A phenylalanine on an exposed strand marks this site on the addiction module toxin RELE, from an unclassified Bacteroides. Its backbone can pair with a binder strand, while its ring adjoins a hydrophobic patch bordered by charged helical residues.

Target sequence: MIRRIIFHKHHFLEFYQNLDSEVQEKIEYVFYIIRNSEIIPSKFFKSLEGAEGLYEIRIQFSNNIFRIFCFFDEDHIVILLHGLQKKSQKLLKKEIIKAAYLRQEYYREKGIKKS

Starting minibinder, 80 residues: MKEEKKRKKIEKLKRVLEELFKDESGVKVRSGKNGVIIIGDDKGSFVIFVLVDNFEFFYSENVPKSIVEKIRKALEKLRE

In silico complex, binder last:
Amino acid sequence: MIRRIIFHKHHFLEFYQNLDSEVQEKIEYVFYIIRNSEIIPSKFFKSLEGAEGLYEIRIQFSNNIFRIFCFFDEDHIVILLHGLQKKSQKLLKKEIIKAAYLRQEYYREKGIKKS
Amino acid sequence: MKEEKKRKKIEKLKRVLEELFKDESGVKVRSGKNGVIIIGDDKGSFVIFVLVDNFEFFYSENVPKSIVEKIRKALEKLRE
Repeated sequence: MIRRIIFHKHHFLEFYQNLDSEVQEKIEYVFYIIRNSEIIPSKFFKSLEGAEGLYEIRIQFSNNIFRIFCFFDEDHIVILLHGLQKKSQKLLKKEIIKAAYLRQEYYREKGIKKS
Repeated sequence: MKEEKKRKKIEKLKRVLEELFKDESGVKVRSGKNGVIIIGDDKGSFVIFVLVDNFEFFYSENVPKSIVEKIRKALEKLRE
């Protein structure tokens, strides 16, 4: 294992628990890849344009796309923020703003301000 | 059938984790579709999730290392 995945509070797990079992299994597979693969395939993991330091974990199942927002606290620690099923571009922008807020909350509670 | 066997495995895992935390007030242990969830506070800042298939588990930043090791030992014993 070369990366750790850590939850920031309940937000991701709350999203995850409402998903179909098969979608959950796909997410578990992608988490395994993130934890163990030297190079994460870009189909599963991309940086977010216009949101420095934020990443999305992308899961496709059937015709549905799911996104999980995250960031690196340290080089090998992936902090999961929250997730959503693909929405309109306008709603996606709002969820990215929420992810940025959750990252700020994480650092505020840790006593480290993102600068 | 496969789903019934999975459900029974989840119930067994849930009972093991309930026993592990039986003396901890405020801890809730719930079944999920693919594992068991442990919630240690009302604000949801203390959460743990354990996969039934391989006993990998994930946790929030505020879960003490002693609790992580307690879970790891219980899961190793369950594999035997």

The starting binder laid its fourth strand along that phenylalanine, target Phe7, and reached the neighbouring helices with other strands and loops. Each variant was made from the template, meaning the best design so far. All structures and binding effects described here were computed, and none was measured.

## Variant 1: Lys33Gly

Binder Lys33, in a loop, hydrogen-bonded to the backbone of target Leu19. Replacing it with glycine was predicted to weaken binding. Gly33 only grazed target Tyr16 and Gln24, and binder Asn34 lost its hydrogen bonds to target Ser21, suggesting that lysine helped position the loop.

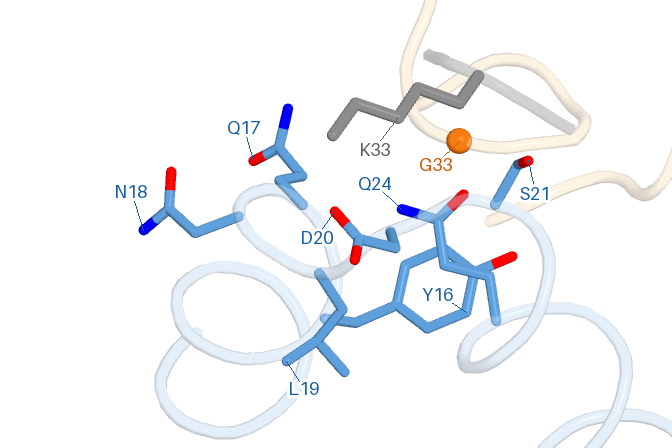
Lys33Gly, with the old side chain in gray, the new residue in orange, and target residues including Leu19, Ser21 and Gln24 in blue. Here and below, any dashes link polar atoms that lie close in one sampled model; the text goes by what most predictions agree on, which may be fewer bonds.

## Variant 2: Asn34Arg

In the same binder loop, Asn34 hydrogen-bonded to target Ser21 and Gln24. With arginine, computed binding went up, and this became the template. Arg34 lay against both residues and formed salt bridges with target Glu25 and Glu28. Pairing a long, positive side chain with two acids probably outweighed the bonds that binder Lys6 lost to target Ser21 and Glu25.

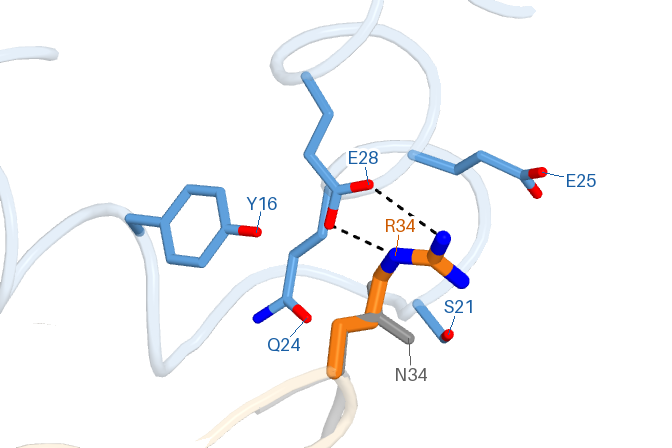
Asn34Arg beside target Ser21, Gln24, Glu25 and Glu28.

## Variant 3: Ser45Gly+Tyr59His+Ser60Thr

Binder loop residues Ser45 and Ser60 touched target Lys9 and Phe7, respectively. Tyr59, on the fourth strand, hydrogen-bonded to target Arg4, rested on Ile6 and paired backbones with Phe7. The variant ranked worse. His59 kept only the backbone bond, Gly45 made no steady contact, and Thr60 touched target Phe7 and Lys9. Binder Glu61 lost its backbone bond to Phe7, so strand pairing may have suffered.

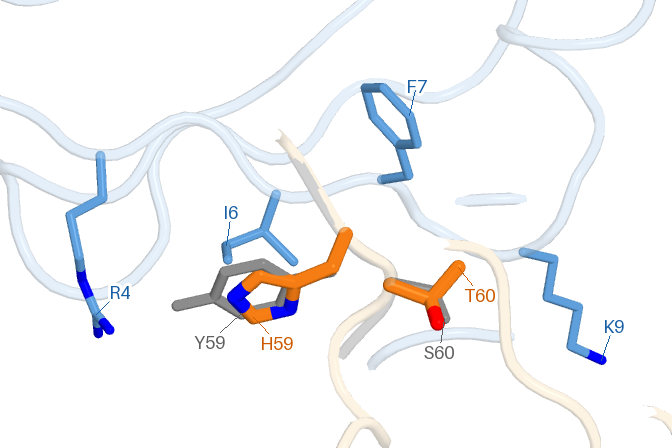
Tyr59His+Ser60Thr with target Arg4, Ile6, Phe7 and Lys9.

## Variant 4: Ile37Gln

Ile37, on the binder's second strand, sat against target Leu13 and Gln17. Glutamine was predicted to destabilize the complex greatly. It retained only the Leu13 contact, and binder residues 33 and 34 also lost some packing. A polar amide probably covers this partly hydrophobic surface less well than branched isoleucine.

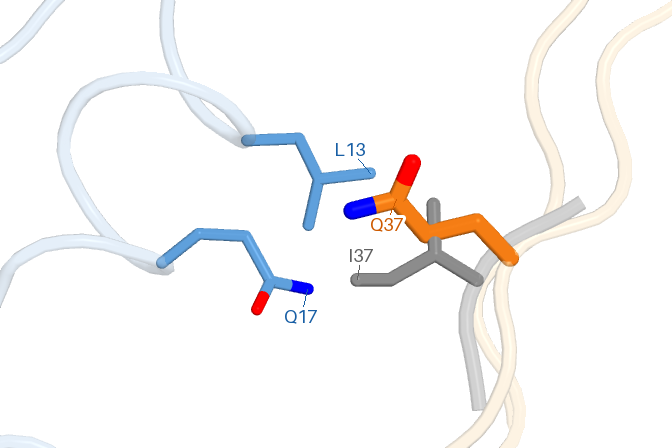
Ile37Gln facing target Leu13 and Gln17.

## Variant 5: Ile37Ser+Tyr59Phe+Asn62Gln

These edits changed binder Ile37 over target Leu13, Tyr59 beside target Arg4, and loop residue Asn62, which brushed target Lys113. Computed binding went down. Ser37 hydrogen-bonded to target Gln17 but left Leu13, Phe59 lacked the Arg4 bond, and Gln62 scarcely reached target Glu109. Lost hydrophobic packing at position 37 is a plausible cause, though it was not isolated.

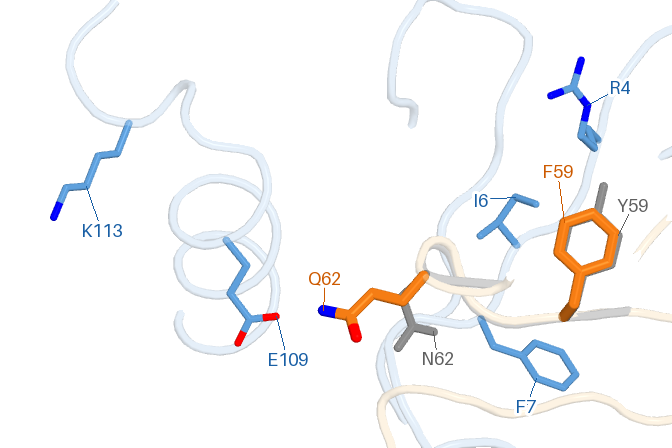
Tyr59Phe+Asn62Gln with target Arg4, Ile6, Phe7, Glu109 and Lys113.

## Variant 6: Tyr59His

Binder Tyr59, which contacted target Arg4, Ile6 and Phe7, was now edited alone. The variant ranked about the same, and the template stayed. His59 kept just the backbone bond to Phe7. Tyrosine's side-chain contacts thus seemed dispensable, which points to the serine edits, or the combination, in variant 3.

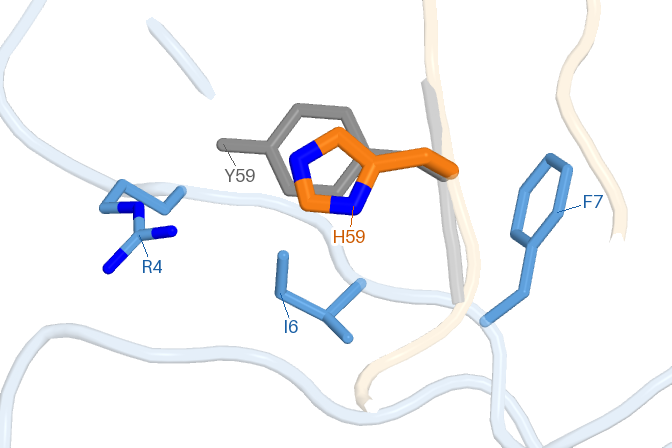
Tyr59His alongside target Arg4, Ile6 and Phe7.

## Variant 7: Lys33Tyr+Ile37His+Ser60Glu

Binder Lys33 contacted target Leu19 and Gln24, Ile37 covered target Leu13 and Gln17, and Ser60 met target Phe7. The variant underperformed badly in silico. It could not be placed reliably on the target, so its contacts are unknown. Losing Ile37 may have contributed, given variant 4.

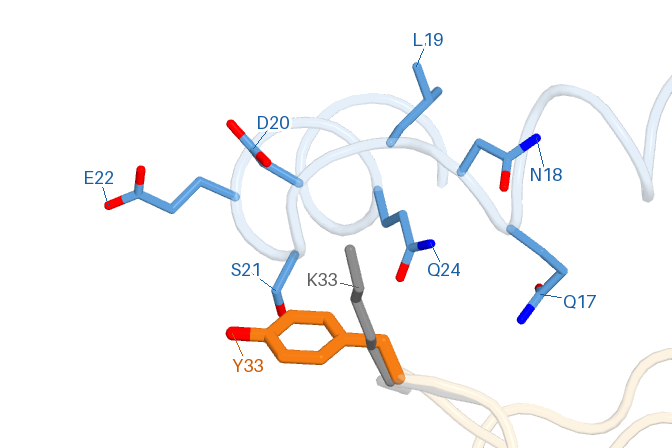
Lys33Tyr, overlaid on the template's pose, near target Leu19, Ser21 and Gln24.

## Variant 8: Val47Trp

Val47, on the binder's third strand, leaned on target His10. Tryptophan was predicted to weaken binding sharply. It reached both His10 and target Leu13, but binder Ile37 lost its own Leu13 contact. The large ring probably crowded a surface that smaller side chains had fitted well.

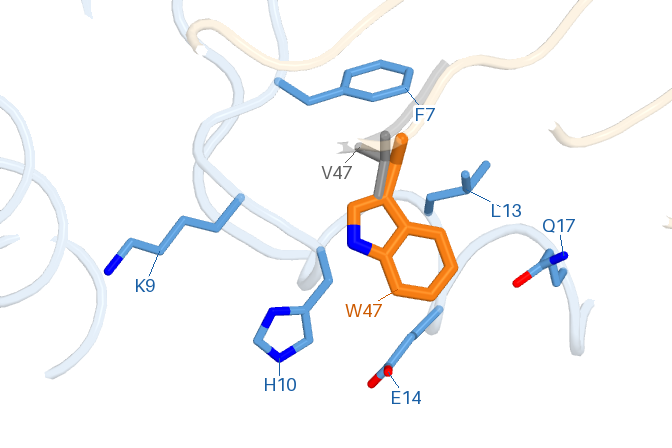
Val47Trp among target Lys9, His10, Leu13 and Gln17.

## Variant 9: Arg34Lys+Glu56Lys+Tyr59Arg

Binder Arg34 paired with target Glu25 and Glu28. On the fourth strand, Glu56 formed a salt bridge with target Arg35, and Tyr59 bonded to target Arg4. Computed binding fell steeply, and no dependable arrangement emerged. Placing positive charges at 56 and 59, each opposite a target arginine, may have caused repulsion.

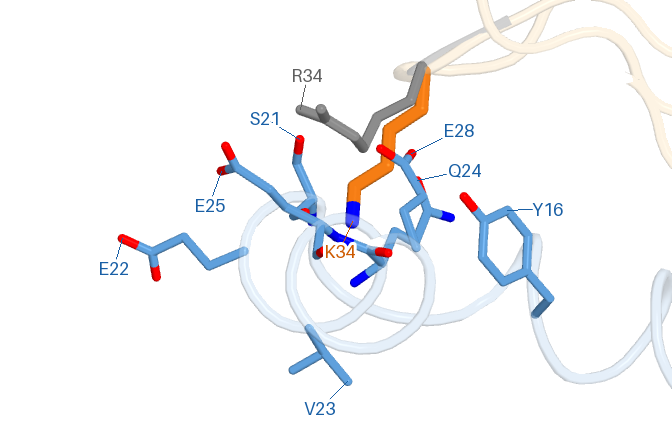
Arg34Lys, overlaid on the template's pose, near target Gln24, Glu25 and Glu28.

## Variant 10: Ser45Asp+Phe58Ala+Asn62Gly

Phe58, on the binder's fourth strand, nestled among target Ile5, Phe7, Phe31 and Arg35. Binder Ser45 touched target Lys9, and Asn62 grazed target Lys113. This variant ranked far worse, with its position on the target uncertain. Alanine would leave the hydrophobic pocket largely empty, a likely cost, although the loop edits may share responsibility.

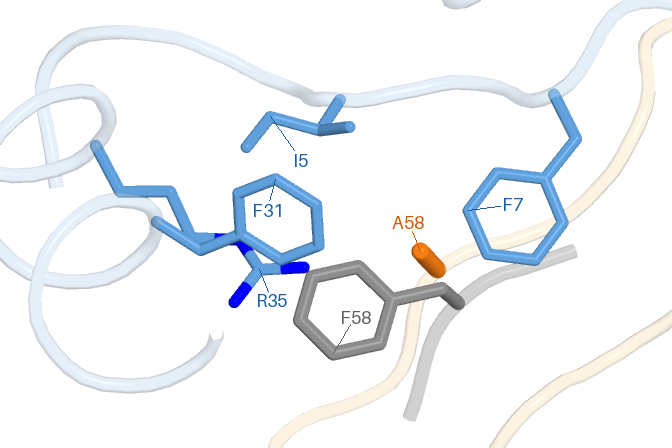
Phe58Ala with target Ile5, Phe7, Phe31 and Arg35.

## Variant 11: Gly44Lys+Glu56Ala+Phe58Val

Binder loop residue Gly44 bonded through its backbone to target His10, Glu56 paired with target Arg35, and Phe58 occupied the pocket. Together the edits were predicted to destabilize the complex severely. No trustworthy model resulted, but removing both the acid and the ring beside Arg35 could explain the loss.

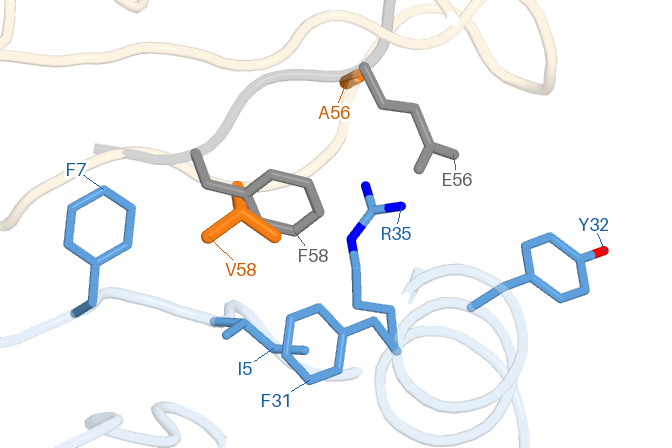
Glu56Ala+Phe58Val with target Ile5, Phe7, Phe31 and Arg35.

## Variant 12: Phe58Met

Here only binder Phe58 changed, within its pocket beside target Phe7. Computed binding dropped a long way. Met58 still touched target Ile5, Phe7 and Phe31 but no longer Arg35. Hydrophobicity alone seemed insufficient: a flat ring probably fits better among the aromatic residues and the arginine.

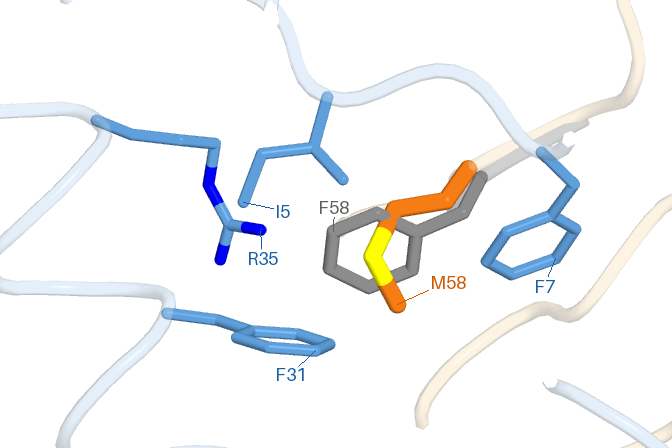
Phe58Met among target Ile5, Phe7, Phe31 and Arg35.

## Variant 13: Arg34Gln+Val47Ala+Glu61Ala

Binder Arg34 bridged the two target acids, and Val47 touched target His10. Loop residue Glu61 bonded to target Phe7 and His8, rested on Tyr106 and lay near the like-charged Glu109. Computed binding was essentially unchanged, so the template stayed. Gln34 hydrogen-bonded to target Ser21 and Gln24, Ala47 still touched His10, and Ala61 kept the Phe7 backbone bond. Relief of repulsion at 61 may have offset the lost salt bridges.

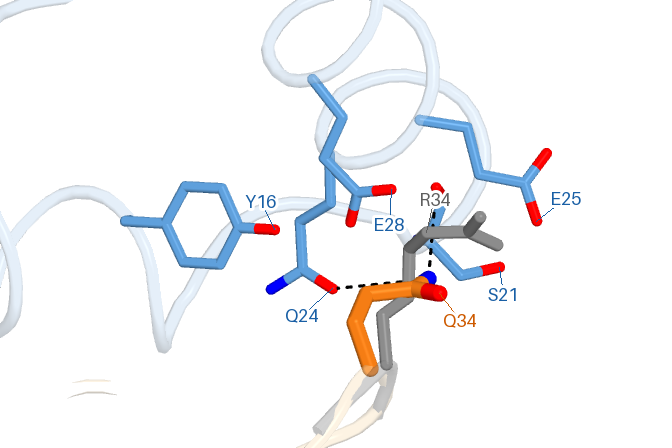
Arg34Gln beside target Ser21, Gln24, Glu25 and Glu28.

## Variant 14: Glu61Asp

This edit shortened binder Glu61, next to target His8 and Tyr106, while keeping its charge. It underperformed in silico. Asp61 retained the contacts with target Phe7 and Tyr106 but lost the His8 hydrogen bond. Although no longer close to target Glu109, the acid may have been costly to hold at the interface without a partner.

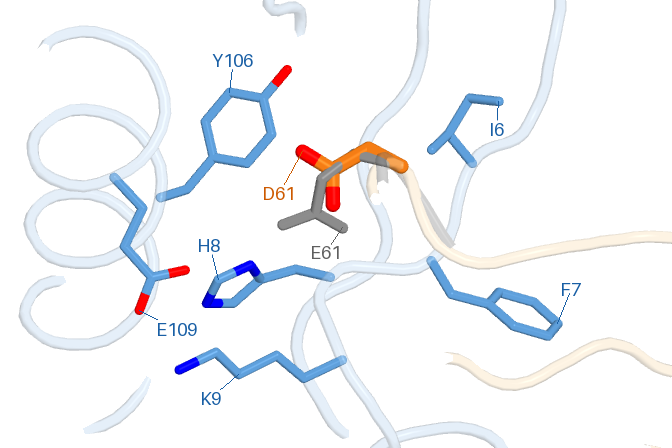
Glu61Asp with target Phe7, His8, Tyr106 and Glu109.

## Variant 15: Phe49Tyr+Phe57Gly+Glu61Ala

Phe49, on the binder's third strand, covered target Leu13 and Tyr16. Phe57, on the fourth, bonded through its backbone to target Arg35, and Glu61 bonded to target Phe7 and His8. The variant ranked far worse. Tyr49 kept its packing and Ala61 its backbone bond, but Gly57 hardly met Arg35. Flexible glycine may have loosened the strand, though the hydroxyl at 49 could also have hurt.

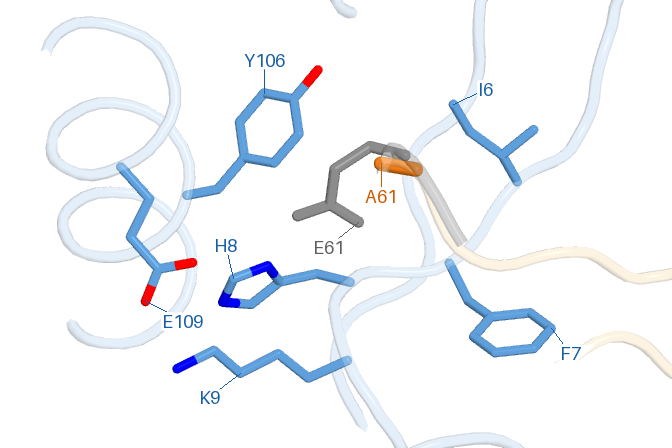
Glu61Ala near target Phe7, His8, Tyr106 and Glu109.

## Variant 16: Phe49Leu+Phe58Tyr+Glu61Ser

Binder Phe49 lay on target Leu13 and Tyr16, Phe58 filled the pocket, and Glu61 sat near target His8 and Glu109. The combination was predicted to strengthen binding and became the template. Tyr58 kept the pocket contacts and added a hydrogen bond to target Arg35. Leu49 preserved the packing, and Ser61 held the backbone bond to target Phe7 without a repelling charge. The new bond and the charge relief may both have helped, but neither was tested alone.

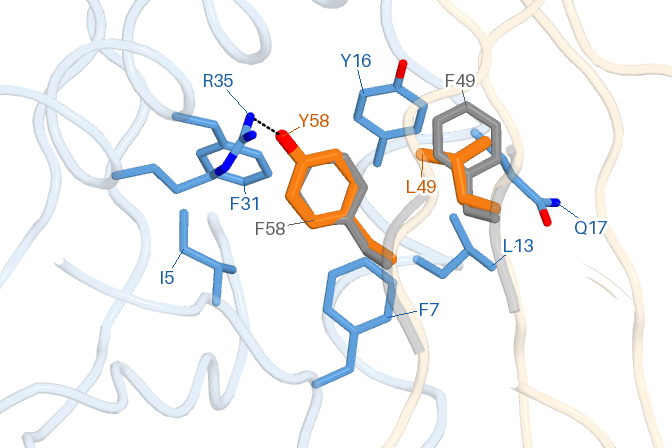
Phe49Leu+Phe58Tyr with target Phe7, Leu13, Tyr16, Phe31 and Arg35.

## Variant 17: Leu51Trp+Ser60Asp+Ser61Thr

Leu51, on the binder's third strand, touched target Glu28, Ser60 met target Phe7 and Lys9, and Ser61 paired backbones with Phe7. Computed binding declined. Trp51 added contacts with target Tyr16 and Phe31, Asp60 lost Lys9, and Thr61 kept its backbone bond. Binder Ile37 left target Gln17, and binder Asp53 approached the like-charged Glu28, so added bulk may have shifted the fit.

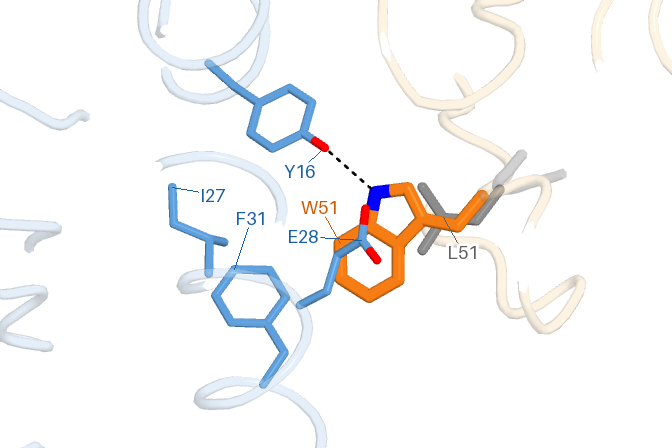
Leu51Trp among target Tyr16, Ile27, Glu28 and Phe31.

## Variant 18: Tyr59His

In the updated template, binder Tyr59 still contacted target Arg4, Ile6 and Phe7. Histidine again left computed binding about level and was not carried forward. Only the Phe7 backbone bond remained, supporting the inference that backbone pairing mattered more here than the side chain.

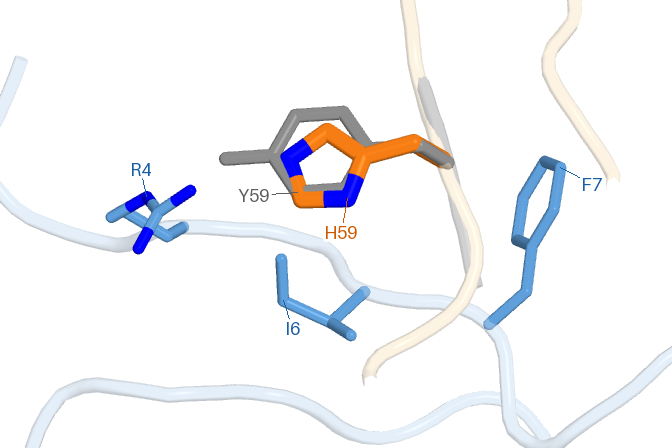
Tyr59His next to target Arg4, Ile6 and Phe7.

## What the predictions favor

The best design was variant 16, carrying Asn34Arg+Phe49Leu+Phe58Tyr+Glu61Ser. It ranked far better than the start, and its interface was predicted with confidence.

Final sequence: MKEEKKRKKIEKLKRVLEELFKDESGVKVRSGKRGVIIIGDDKGSFVILVLVDNFEFYYSSNVPKSIVEKIRKALEKLRE

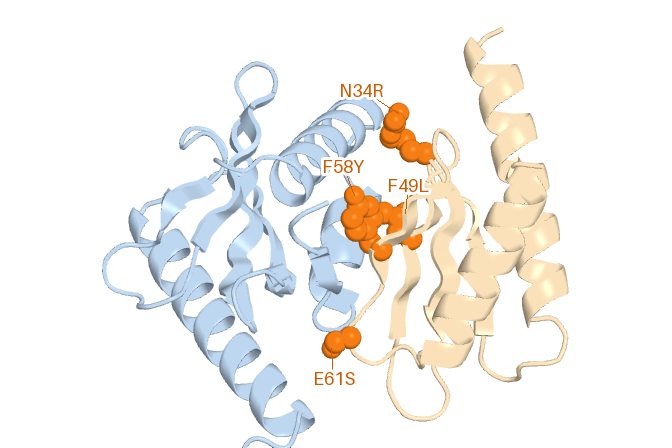
The final complex, with the target in pale blue, the binder in pale orange and side chains that differ from the start as orange spheres.

The predictions favor an aromatic ring at binder position 58, set among target Ile5, Phe7, Phe31 and Arg35, with tyrosine able to add a hydrogen bond. Beside it, binder positions 59 and 61 pair with the backbone of target Phe7. Tyrosine or histidine serves at 59, and the best design has small, neutral serines at 60 and 61.

Over target Leu13, they favor medium-sized hydrophobic residues, as in binder Ile37, Val47 and Leu49. Around that core, binder Lys33 reaches the backbone of target Leu19, Arg34 complements target Glu25 and Glu28, and Glu56 pairs with target Arg35.

Single edits argue against glycine at 33, polar glutamine at 37, bulky tryptophan at 47, loss of the ring at 58 and aspartate at 61. Less certainly, because the edits came in groups, the predictions also disfavor glycine within the fourth strand and positive charges facing the target's arginines.